The target was a cytoplasmic protein from Betaproteobacteria, or possibly one domain of it.

Target sequence: MNKYRLQIWQYDRLWGSFESEGPQAKFAIQDMHHRLPAEQGFQFKLFIARDEKRIIESGPAGIRLLAAEVLYEEMAWPLLIHQPA

Starting nanobody, numbered sequentially along the chain: QVQLVESGGGLVQAEGSLRLSCLVSGDIKNLFSLGWYRQAPGKQREFVARISFFGRTYYADSVRGRFTISKDNSKKTLYLQMGSLQPEDTAVYYCRLDSYGVYWGQGTQVTVSS

This is the structural model for those sequences.
């Protein structure tokens, strides 16, 4: 299941970001864009999680996760598949 | 540089059909949606239909059931199949692309005679 990040700007100021995964993530992203129109200054960047870096610590009690970093890539148009007619 | 070129407009009789095309060219990242807007003389430009990056479609109430938006990513082409056309559908139809910014085509005239 893909993880997505939608970065949201309004009038060239960062509003925030929206991260979603699971079966409804694509619908949520599409609806967010539909409901936040460019005419009101909204702009978006969309990223997909491609990898994750993890920082671990080995100790007497075993392995402990210290940090995880999701590696996002900006999405491009050629990733789309034909829409059924 | 993004360019949008509409085609397929023309004169058609009421209850007729037309298919509009919009060829999209240029380097496009973060494509969120492609859509059609229209502007009749003396009116503001109004939303007609949109297809989002993941394929979800949205329609204005006035065209729902009569118009179908679709895209062909391999041809970088957006389509609007217009059926059951009425004189009130007469307008200049514009292709719109939403990405980092908003891009518009030059428009194509659709005229529906009674």
């Amino acid at each position: 299941m893909n993880k997505y990040r939608l970065q949201i700007w309004q009038y060239d100021r960062l509003w925030g970001s929206f991260e979603s995964e699971g079966p409804q993530a694509k619908f949520a992203i599409q609806d967010m864009h539909h409901r936040l129109p460019a005419e009101q200054g909204f702009q978006f960047k969309l990223f997909i999680a491609r990898d994750e870096k993890r920082i671990i610590e080995s100790g007497p009690a075993g392995i402990r996760l210290l940090a995880a970093e999701v590696l996002y890539e900006e999405m491009a148009w050629p990733l789309l598949i034909h829409q059924p007619a | 540089q993004v360019q949008l070129v509409e085609s397929g407009g023309g004169l058609v009789q009421a209850e007729g059909s037309l298919r509009l095309s919009c060829l999209v060219s240029g380097d496009i990242k973060n494509l969120f949606s492609l859509g059609w807007y229209r502007q009749a003389p003396g009116k503001q430009r109004e939303f007609v239909a949109r297809i989002s990056f993941f394929g979800r479609t949205y329609y204005a109430d006035s065209v729902r059931g009569r118009f179908t938006i679709s895209k062909d990513n391999s041809k970088k082409t957006l389509y609007l199949q217009m059926g059951s056309l009425q004189p009130e559908d007469t307008a200049v139809y514009y292709c719109r692309l939403d990405s980092y910014g908003v891009y518009w085509g030059q428009g194509t005239q659709v005229t529906v005679s009674s």

All structures and changes in binding were predicted by computation, and none was confirmed by measurement.

The first candidate carried F53P and S99K. The nanobody's F53, in CDR2, had rested against the target's L46, M75 and W77, while S99 in CDR3 had no steady partner. Introduced into the starting design, the pair produced a large predicted loss in binding. No reliable complex emerged, and the starting design remained the reference, the best so far. Proline may have distorted the loop while removing a broad hydrophobic surface, though the lysine could also have contributed.

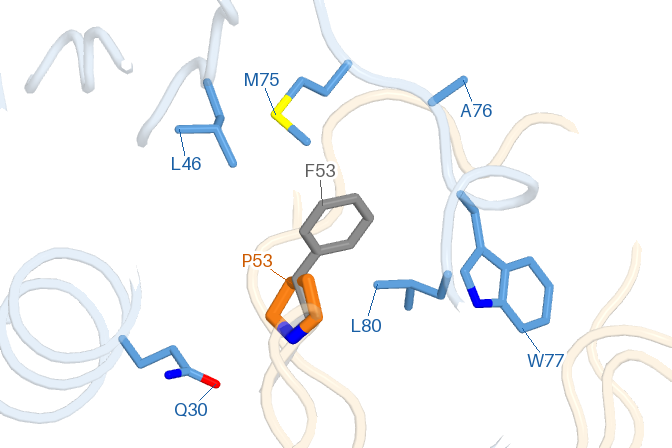
F53P is laid onto the reference pose near target L46, M75 and W77, with the old side chain gray, the new one orange and target residues blue. Dashes in these pictures mark polar contacts in a single prediction; the text goes by what most predictions agree on, which may be fewer bonds.

Next came I28T and F32L in CDR1. I28 had grazed target W77, and F32 had lain against target L6, H33, F44, K45 and L46. The prediction was a probable improvement, and this candidate became the reference. T28 settled against W77, while L32 kept H33, F44 and L46. The nanobody's N30 gained a hydrogen bond to the target's F44 backbone, and its framework let go of target L80. Smaller side chains may have let the loop seat better.

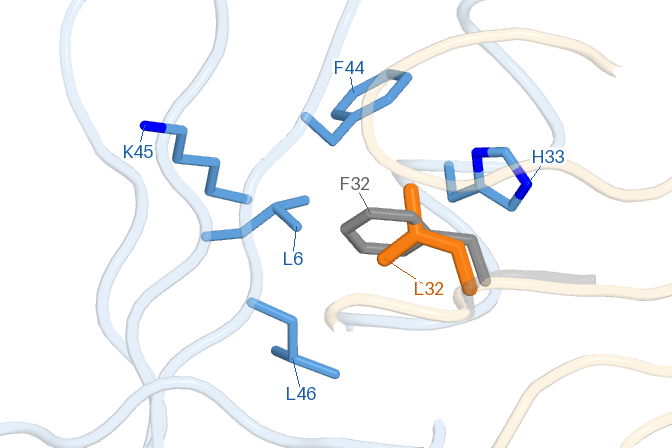
F32L is shown with target L6, H33, F44, K45 and L46.

S33Y in CDR1 was combined with S52T and G55A in CDR2. S33 had hydrogen-bonded to target H33, S52 had touched target Q30, and the G55 backbone had bonded to Q30. Relative to the reference, the trio seemed in the model to strongly disfavor complex formation, leaving no dependable pose. Each substitution added bulk beside the target's helix, so crowding was a plausible cause.

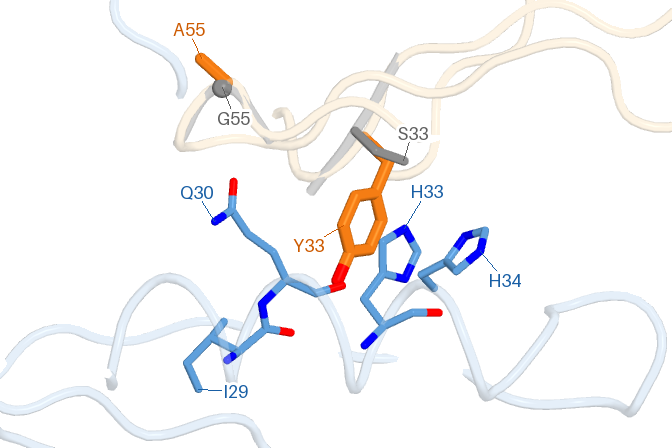
S33Y and G55A are laid onto the reference pose near target Q30 and H33.

Y58R changed a CDR2 tyrosine that had leaned on target H34 and hydrogen-bonded to the target's Q30 backbone and to D31. The binder carrying it showed a large loss of predicted affinity and could not be placed with confidence. Arginine might have paired with the acidic D31, but a flexible chain was apparently a poor replacement for a rigid ring that positioned a hydroxyl.

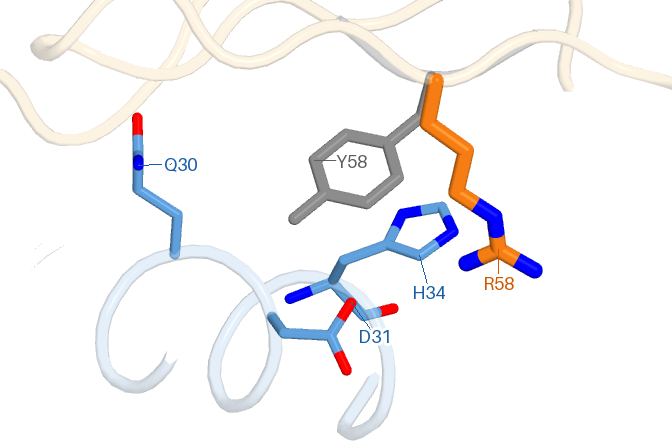
Y58R is laid onto the reference pose near target Q30, D31 and H34.

Y100F removed the hydroxyl from a CDR3 residue that had touched target K45 and hydrogen-bonded to target E74. It produced a gain in predicted binding and joined the reference. F100 left E74, lay against target W9, Q43 and K45, and made a backbone hydrogen bond to Q43. Freed of its polar tether, the ring probably found a better seat. Here, giving up a hydrogen bond paid off.

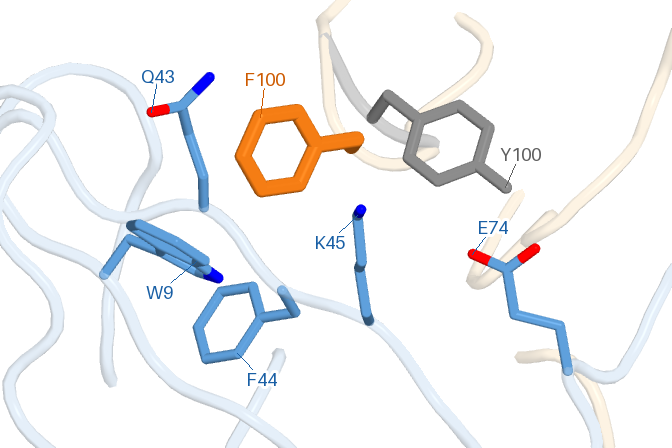
Y100F is shown with target W9, Q43, K45 and E74.

Another candidate joined F53N, Y58F and S99D. F53 had covered target L46, M75, A76 and W77, Y58 had bonded to target Q30 and D31, and S99 had only brushed target F44. The computed verdict was a probable severe impairment, with no trustworthy pose. A polar amide on a hydrophobic patch and the loss of the Y58 hydroxyl were both suspects, as was the new charge.

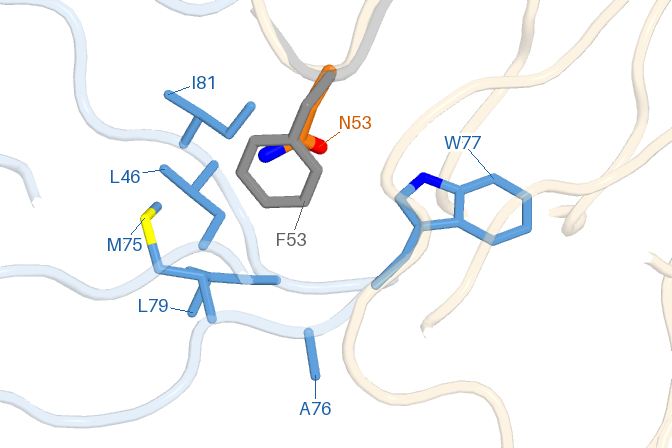
F53N is laid onto the reference pose near target L46, M75, A76 and W77.

F53V, Y58H and F100W revisited the same F53 and Y58 contacts, along with the ring beside target W9, Q43 and K45. Together they were predicted to disfavor complex formation heavily, and the model found no convincing arrangement. Valine may have been too short, histidine unable to reproduce the tyrosine's bonds, or tryptophan too large. The three could not be separated.

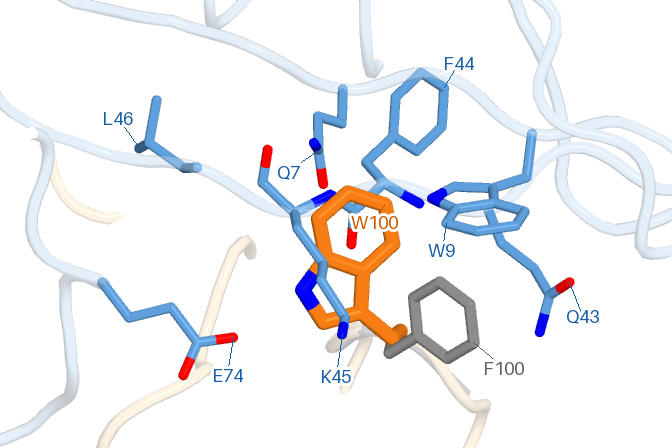
F100W is laid onto the reference pose near target W9, Q43 and K45.

F54W in CDR2 came with G101R in CDR3. F54 had nestled among target Y4, K26, Q30, L46 and M75, whereas G101 had no stable contact. This binder showed a gain in predicted affinity and became the reference. W54 kept those neighbors and added target I29, suggesting room for a larger ring. R101 had no steady partner yet, but the contacts alone could not assign the credit.

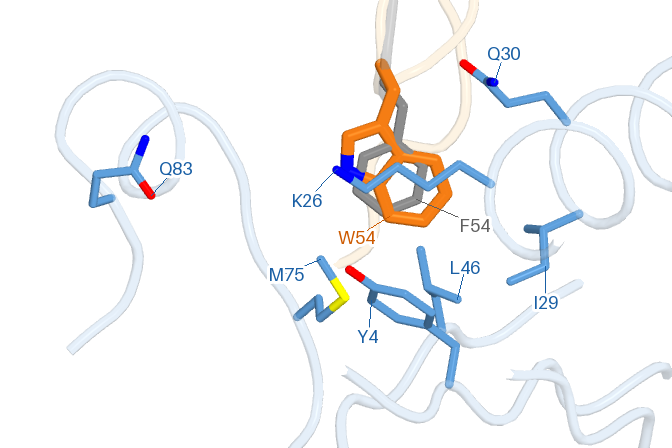
F54W is shown with target Y4, K26, I29, Q30, L46 and M75.

S99A altered the serine that brushed target F44. It produced no net change in predicted binding and was not kept. Alanine made the same faint contact, so the hydroxyl apparently contributed little.

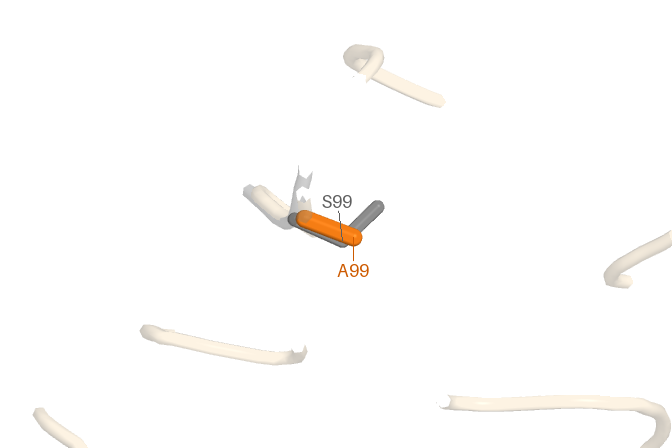
S99A is shown with no target residue close enough to draw.

S52N, F53Y and R101G were tried together. S52 had touched target Q30, F53 had rested on target M75 and W77, and R101 had lacked a steady partner. The prediction was a probable large impairment. N52 and Y53 gained hydrogen bonds to the target backbone at Q30 and A76, but the nanobody's T28 and N73 lost theirs to W77. The new bonds may have come at the price of a better grip on W77.

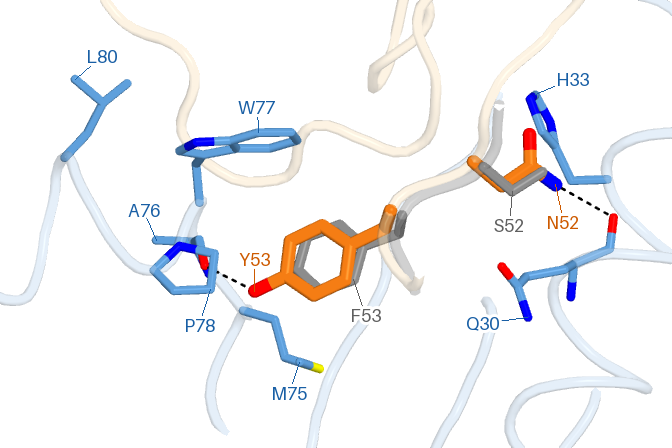
F53Y and S52N are shown with target Q30, M75, A76, W77 and P78.

K29R in CDR1 was paired with Y58K. K29 had formed a salt bridge with target E74, and Y58 had still met target Q30, D31 and H34. In the model, the pair seemed to disfavor complex formation sharply, and no credible pose remained. Since K29R preserved the charge and Y58R had failed alone, the missing tyrosine was the likelier cause.

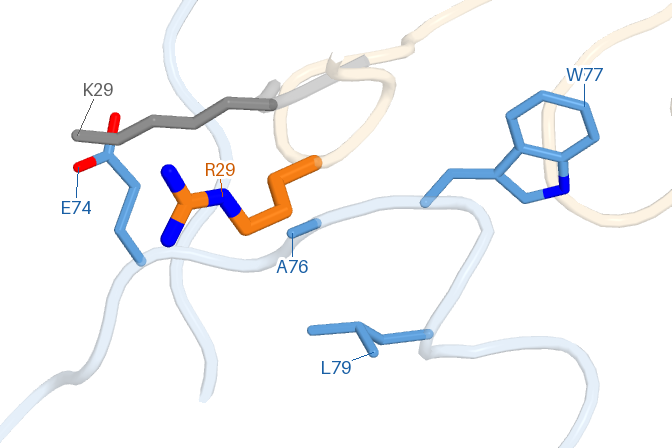
K29R is laid onto the reference pose near target E74, A76 and W77.

N30S and L31V in CDR1 accompanied the reversion W54F. N30 had touched target K45 and bonded to target E74 and the M75 backbone, L31 had met target W77, and W54 had filled the site around target Y4 and I29. The binder showed a gain in computed affinity and became the reference. S30 kept those contacts and added a hydrogen bond to the target's L46 backbone, while V31 and F54 kept their neighbors. The shorter serine may have drawn CDR1 closer, outweighing lost bonds to target H33 and H34. Tryptophan at 54 was evidently dispensable.

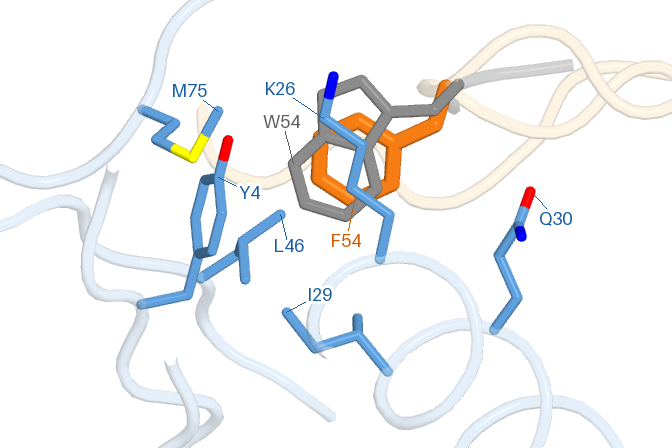
W54F is shown with target Y4, K26, I29, Q30, L46 and M75.

T28I, R56T and D98E spanned all three loops. T28 had made two hydrogen bonds to the target's W77 backbone, R56 had skimmed target F27 and Q30, and D98 had skimmed target H33. They produced no net change in predicted binding, so the reference stood. I28 lost both bonds, while T56 bonded to Q30 and E98 to H33. The gains and losses may have canceled.

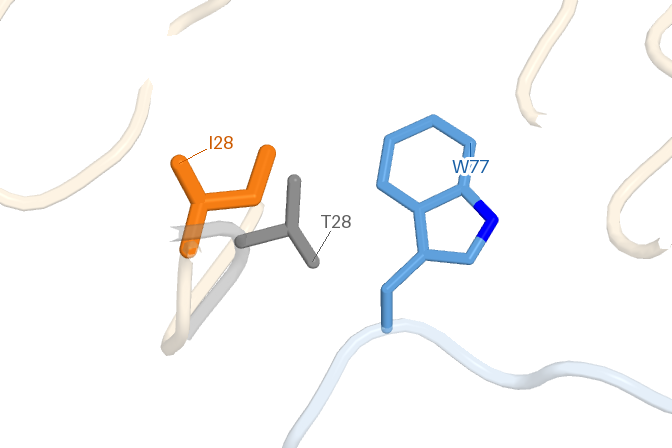
T28I is shown with target W77.

The next candidate held F53I, R56D and S99A. F53 had lain against target M75, W77 and L79, R56 had skimmed target F27 and Q30, and S99 had brushed target F44. The prediction was a probable improvement, and all three were carried forward. I53 touched only W77, D56 hydrogen-bonded to Q30, and the nanobody's D98 gained a bond to target H33. Because S99A had been neutral alone, the CDR2 changes were the likelier source, with a short polar residue perhaps suiting Q30 better than arginine.

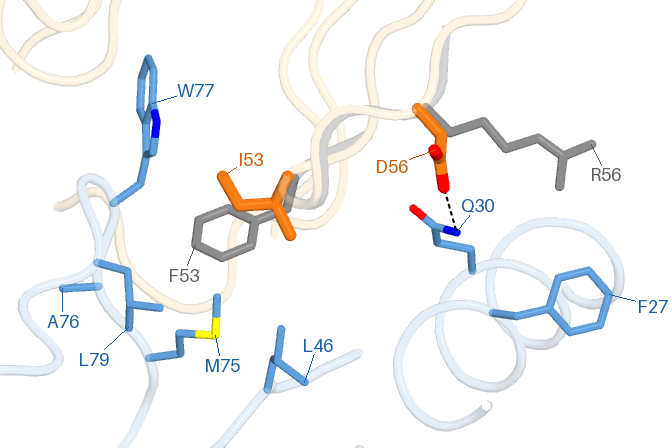
F53I and R56D are shown with target F27, Q30, M75, W77 and L79.

S30A and F54V trimmed two well-connected residues. S30 had bonded to target E74 and the L46 and M75 backbones, and F54 had sat among target Y4, K26, I29 and Q30. The pair was predicted to disfavor complex formation strongly. A30 lost the bonds to L46 and E74, V54 lost Y4 and I29, and the pose shifted, breaking several contacts with target W77. Either the hydroxyl or the ring may have held the nanobody in register.

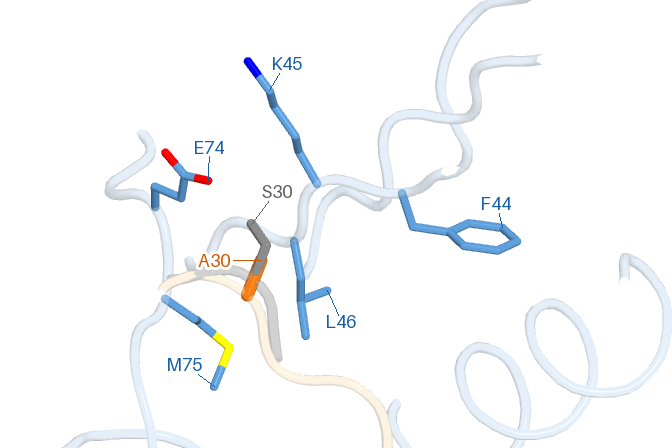
S30A is shown with target K45, L46, E74 and M75.

L32F and R101G restored two starting residues. L32 had touched target H33, F44 and L46, and R101 by now formed a salt bridge with target D12. The binder showed a large loss of predicted affinity. F32 reached target L6, but the salt bridge vanished, and the nanobody's S30, S52 and F54 each lost a contact. The larger ring may have propped the interface open, compounding the loss of charge pairing.

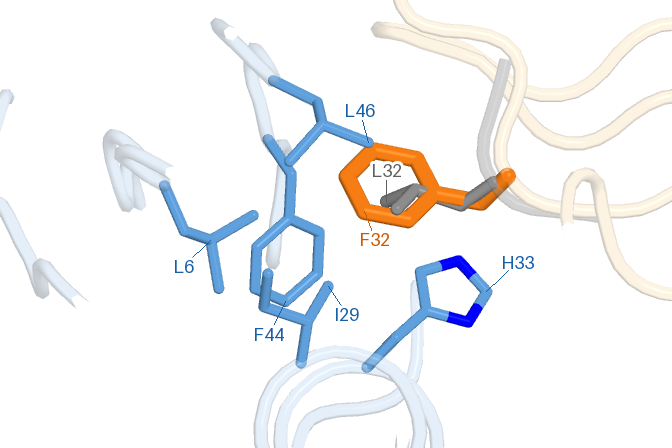
L32F is shown with target L6, H33, F44 and L46.

L34I in CDR1 was combined with F100S. L34 had rested on target W77, and F100 on target W9, Q43 and K45. They produced a large loss in modelled binding. I34 still met W77, although the nanobody's V24 and I53 no longer did, and S100 only grazed target Q43 and F44. Removing the ring was the more obvious explanation.

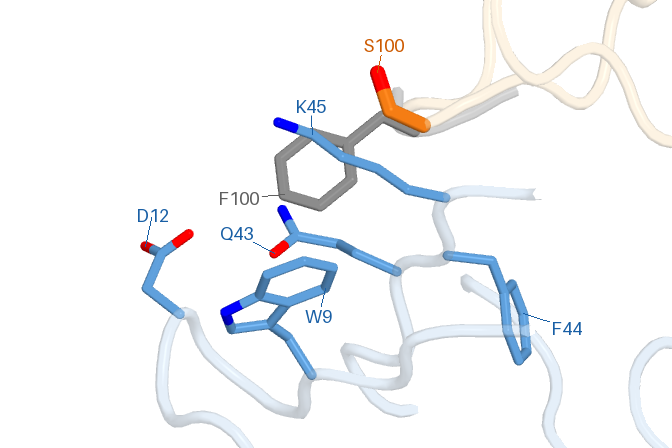
F100S is shown with target W9, Q43, F44 and K45.

K29Q, S52N and F100Q each introduced an amide. K29 had touched target E74, S52 had hydrogen-bonded to target Q30, and F100 had covered target W9, Q43 and K45. The computed result was a probable large impairment. Q29 stayed beside E74, but N52 lost the bond to Q30, Q100 lost W9 and Q43, and the hold on target W77 loosened. Glutamine probably could not replace a flat hydrophobic face, though the other substitutions may have shared the blame.

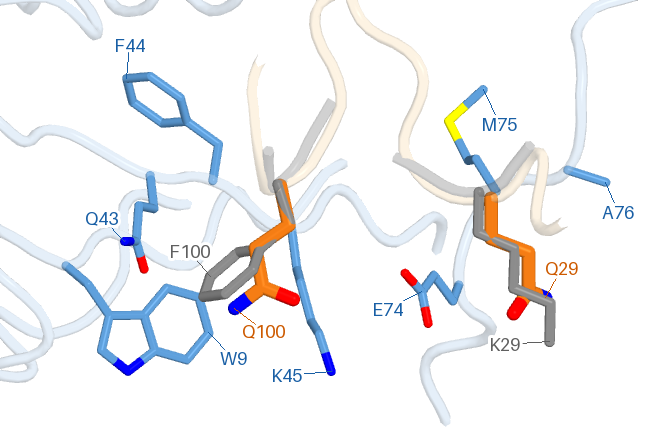
F100Q and K29Q are shown with target W9, Q43, K45, E74 and A76.

F54N replaced the ring lying among target Y4, K26, I29 and Q30. Relative to the reference, it seemed in the model to disfavor complex formation greatly, and no reliable pose was found. As a lone substitution, it supported the inference that this site needed a large hydrophobic side chain.

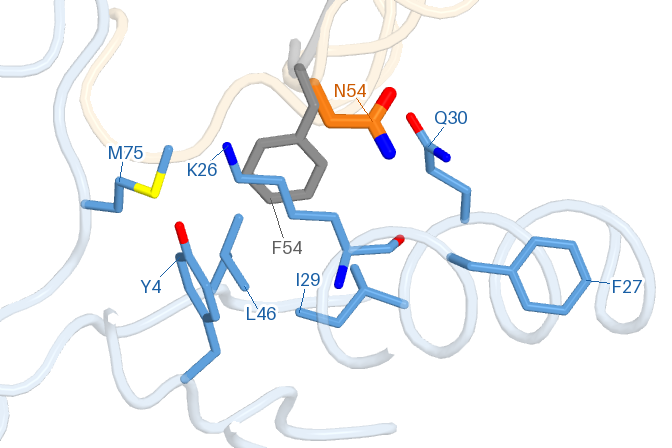
F54N is laid onto the reference pose near target Y4, K26, I29 and Q30.

The best design overall was the candidate that added F53I, R56D and S99A, retaining I28T, N30S, L31V, F32L, Y100F and G101R from earlier gains. It had a confidently modelled interface and was predicted to bind far better than the start.

Final sequence: QVQLVESGGGLVQAEGSLRLSCLVSGDTKSVLSLGWYRQAPGKQREFVARISIFGDTYYADSVRGRFTISKDNSKKTLYLQMGSLQPEDTAVYYCRLDAFRVYWGQGTQVTVSS

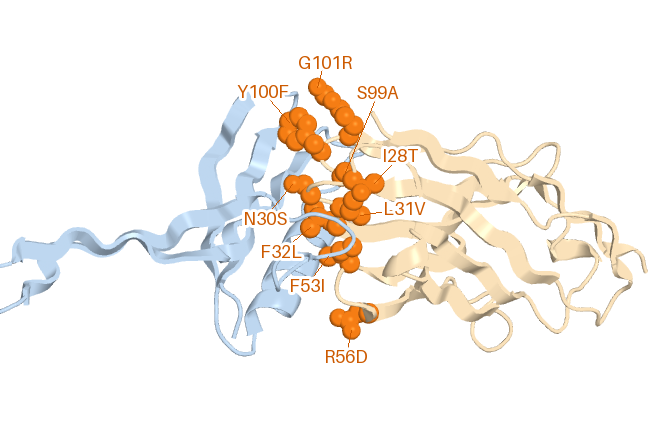
The final complex is shown with the target pale blue, the binder pale orange and the side chains that differ from the start as orange spheres.

The predictions favored two aromatic anchors on the binder: phenylalanine or tryptophan at 54, against target Y4, K26, I29 and Q30, and phenylalanine at 100, against target W9, Q43 and K45. Elsewhere they favored modest size, with leucine at 32 beside target H33, F44 and L46, and T28, V31, L34 and I53 gathered around target W77. Short polar residues suited the remaining sites, with S30 bonding to target L46, E74 and M75, S52 and D56 to target Q30, and D98 to target H33. The binder's R96 and R101 paired with the target's acidic E39 and D12. Many of these preferences came from combined substitutions and were less certain individually.

The predictions argued against small or polar replacements for either anchor, added bulk at binder positions 32, 33, 52 and 55, and loosening the hold on target W77. They also favored keeping the binder's Y58, since every candidate that replaced it fared far worse, even though it was not among the final design's contacts.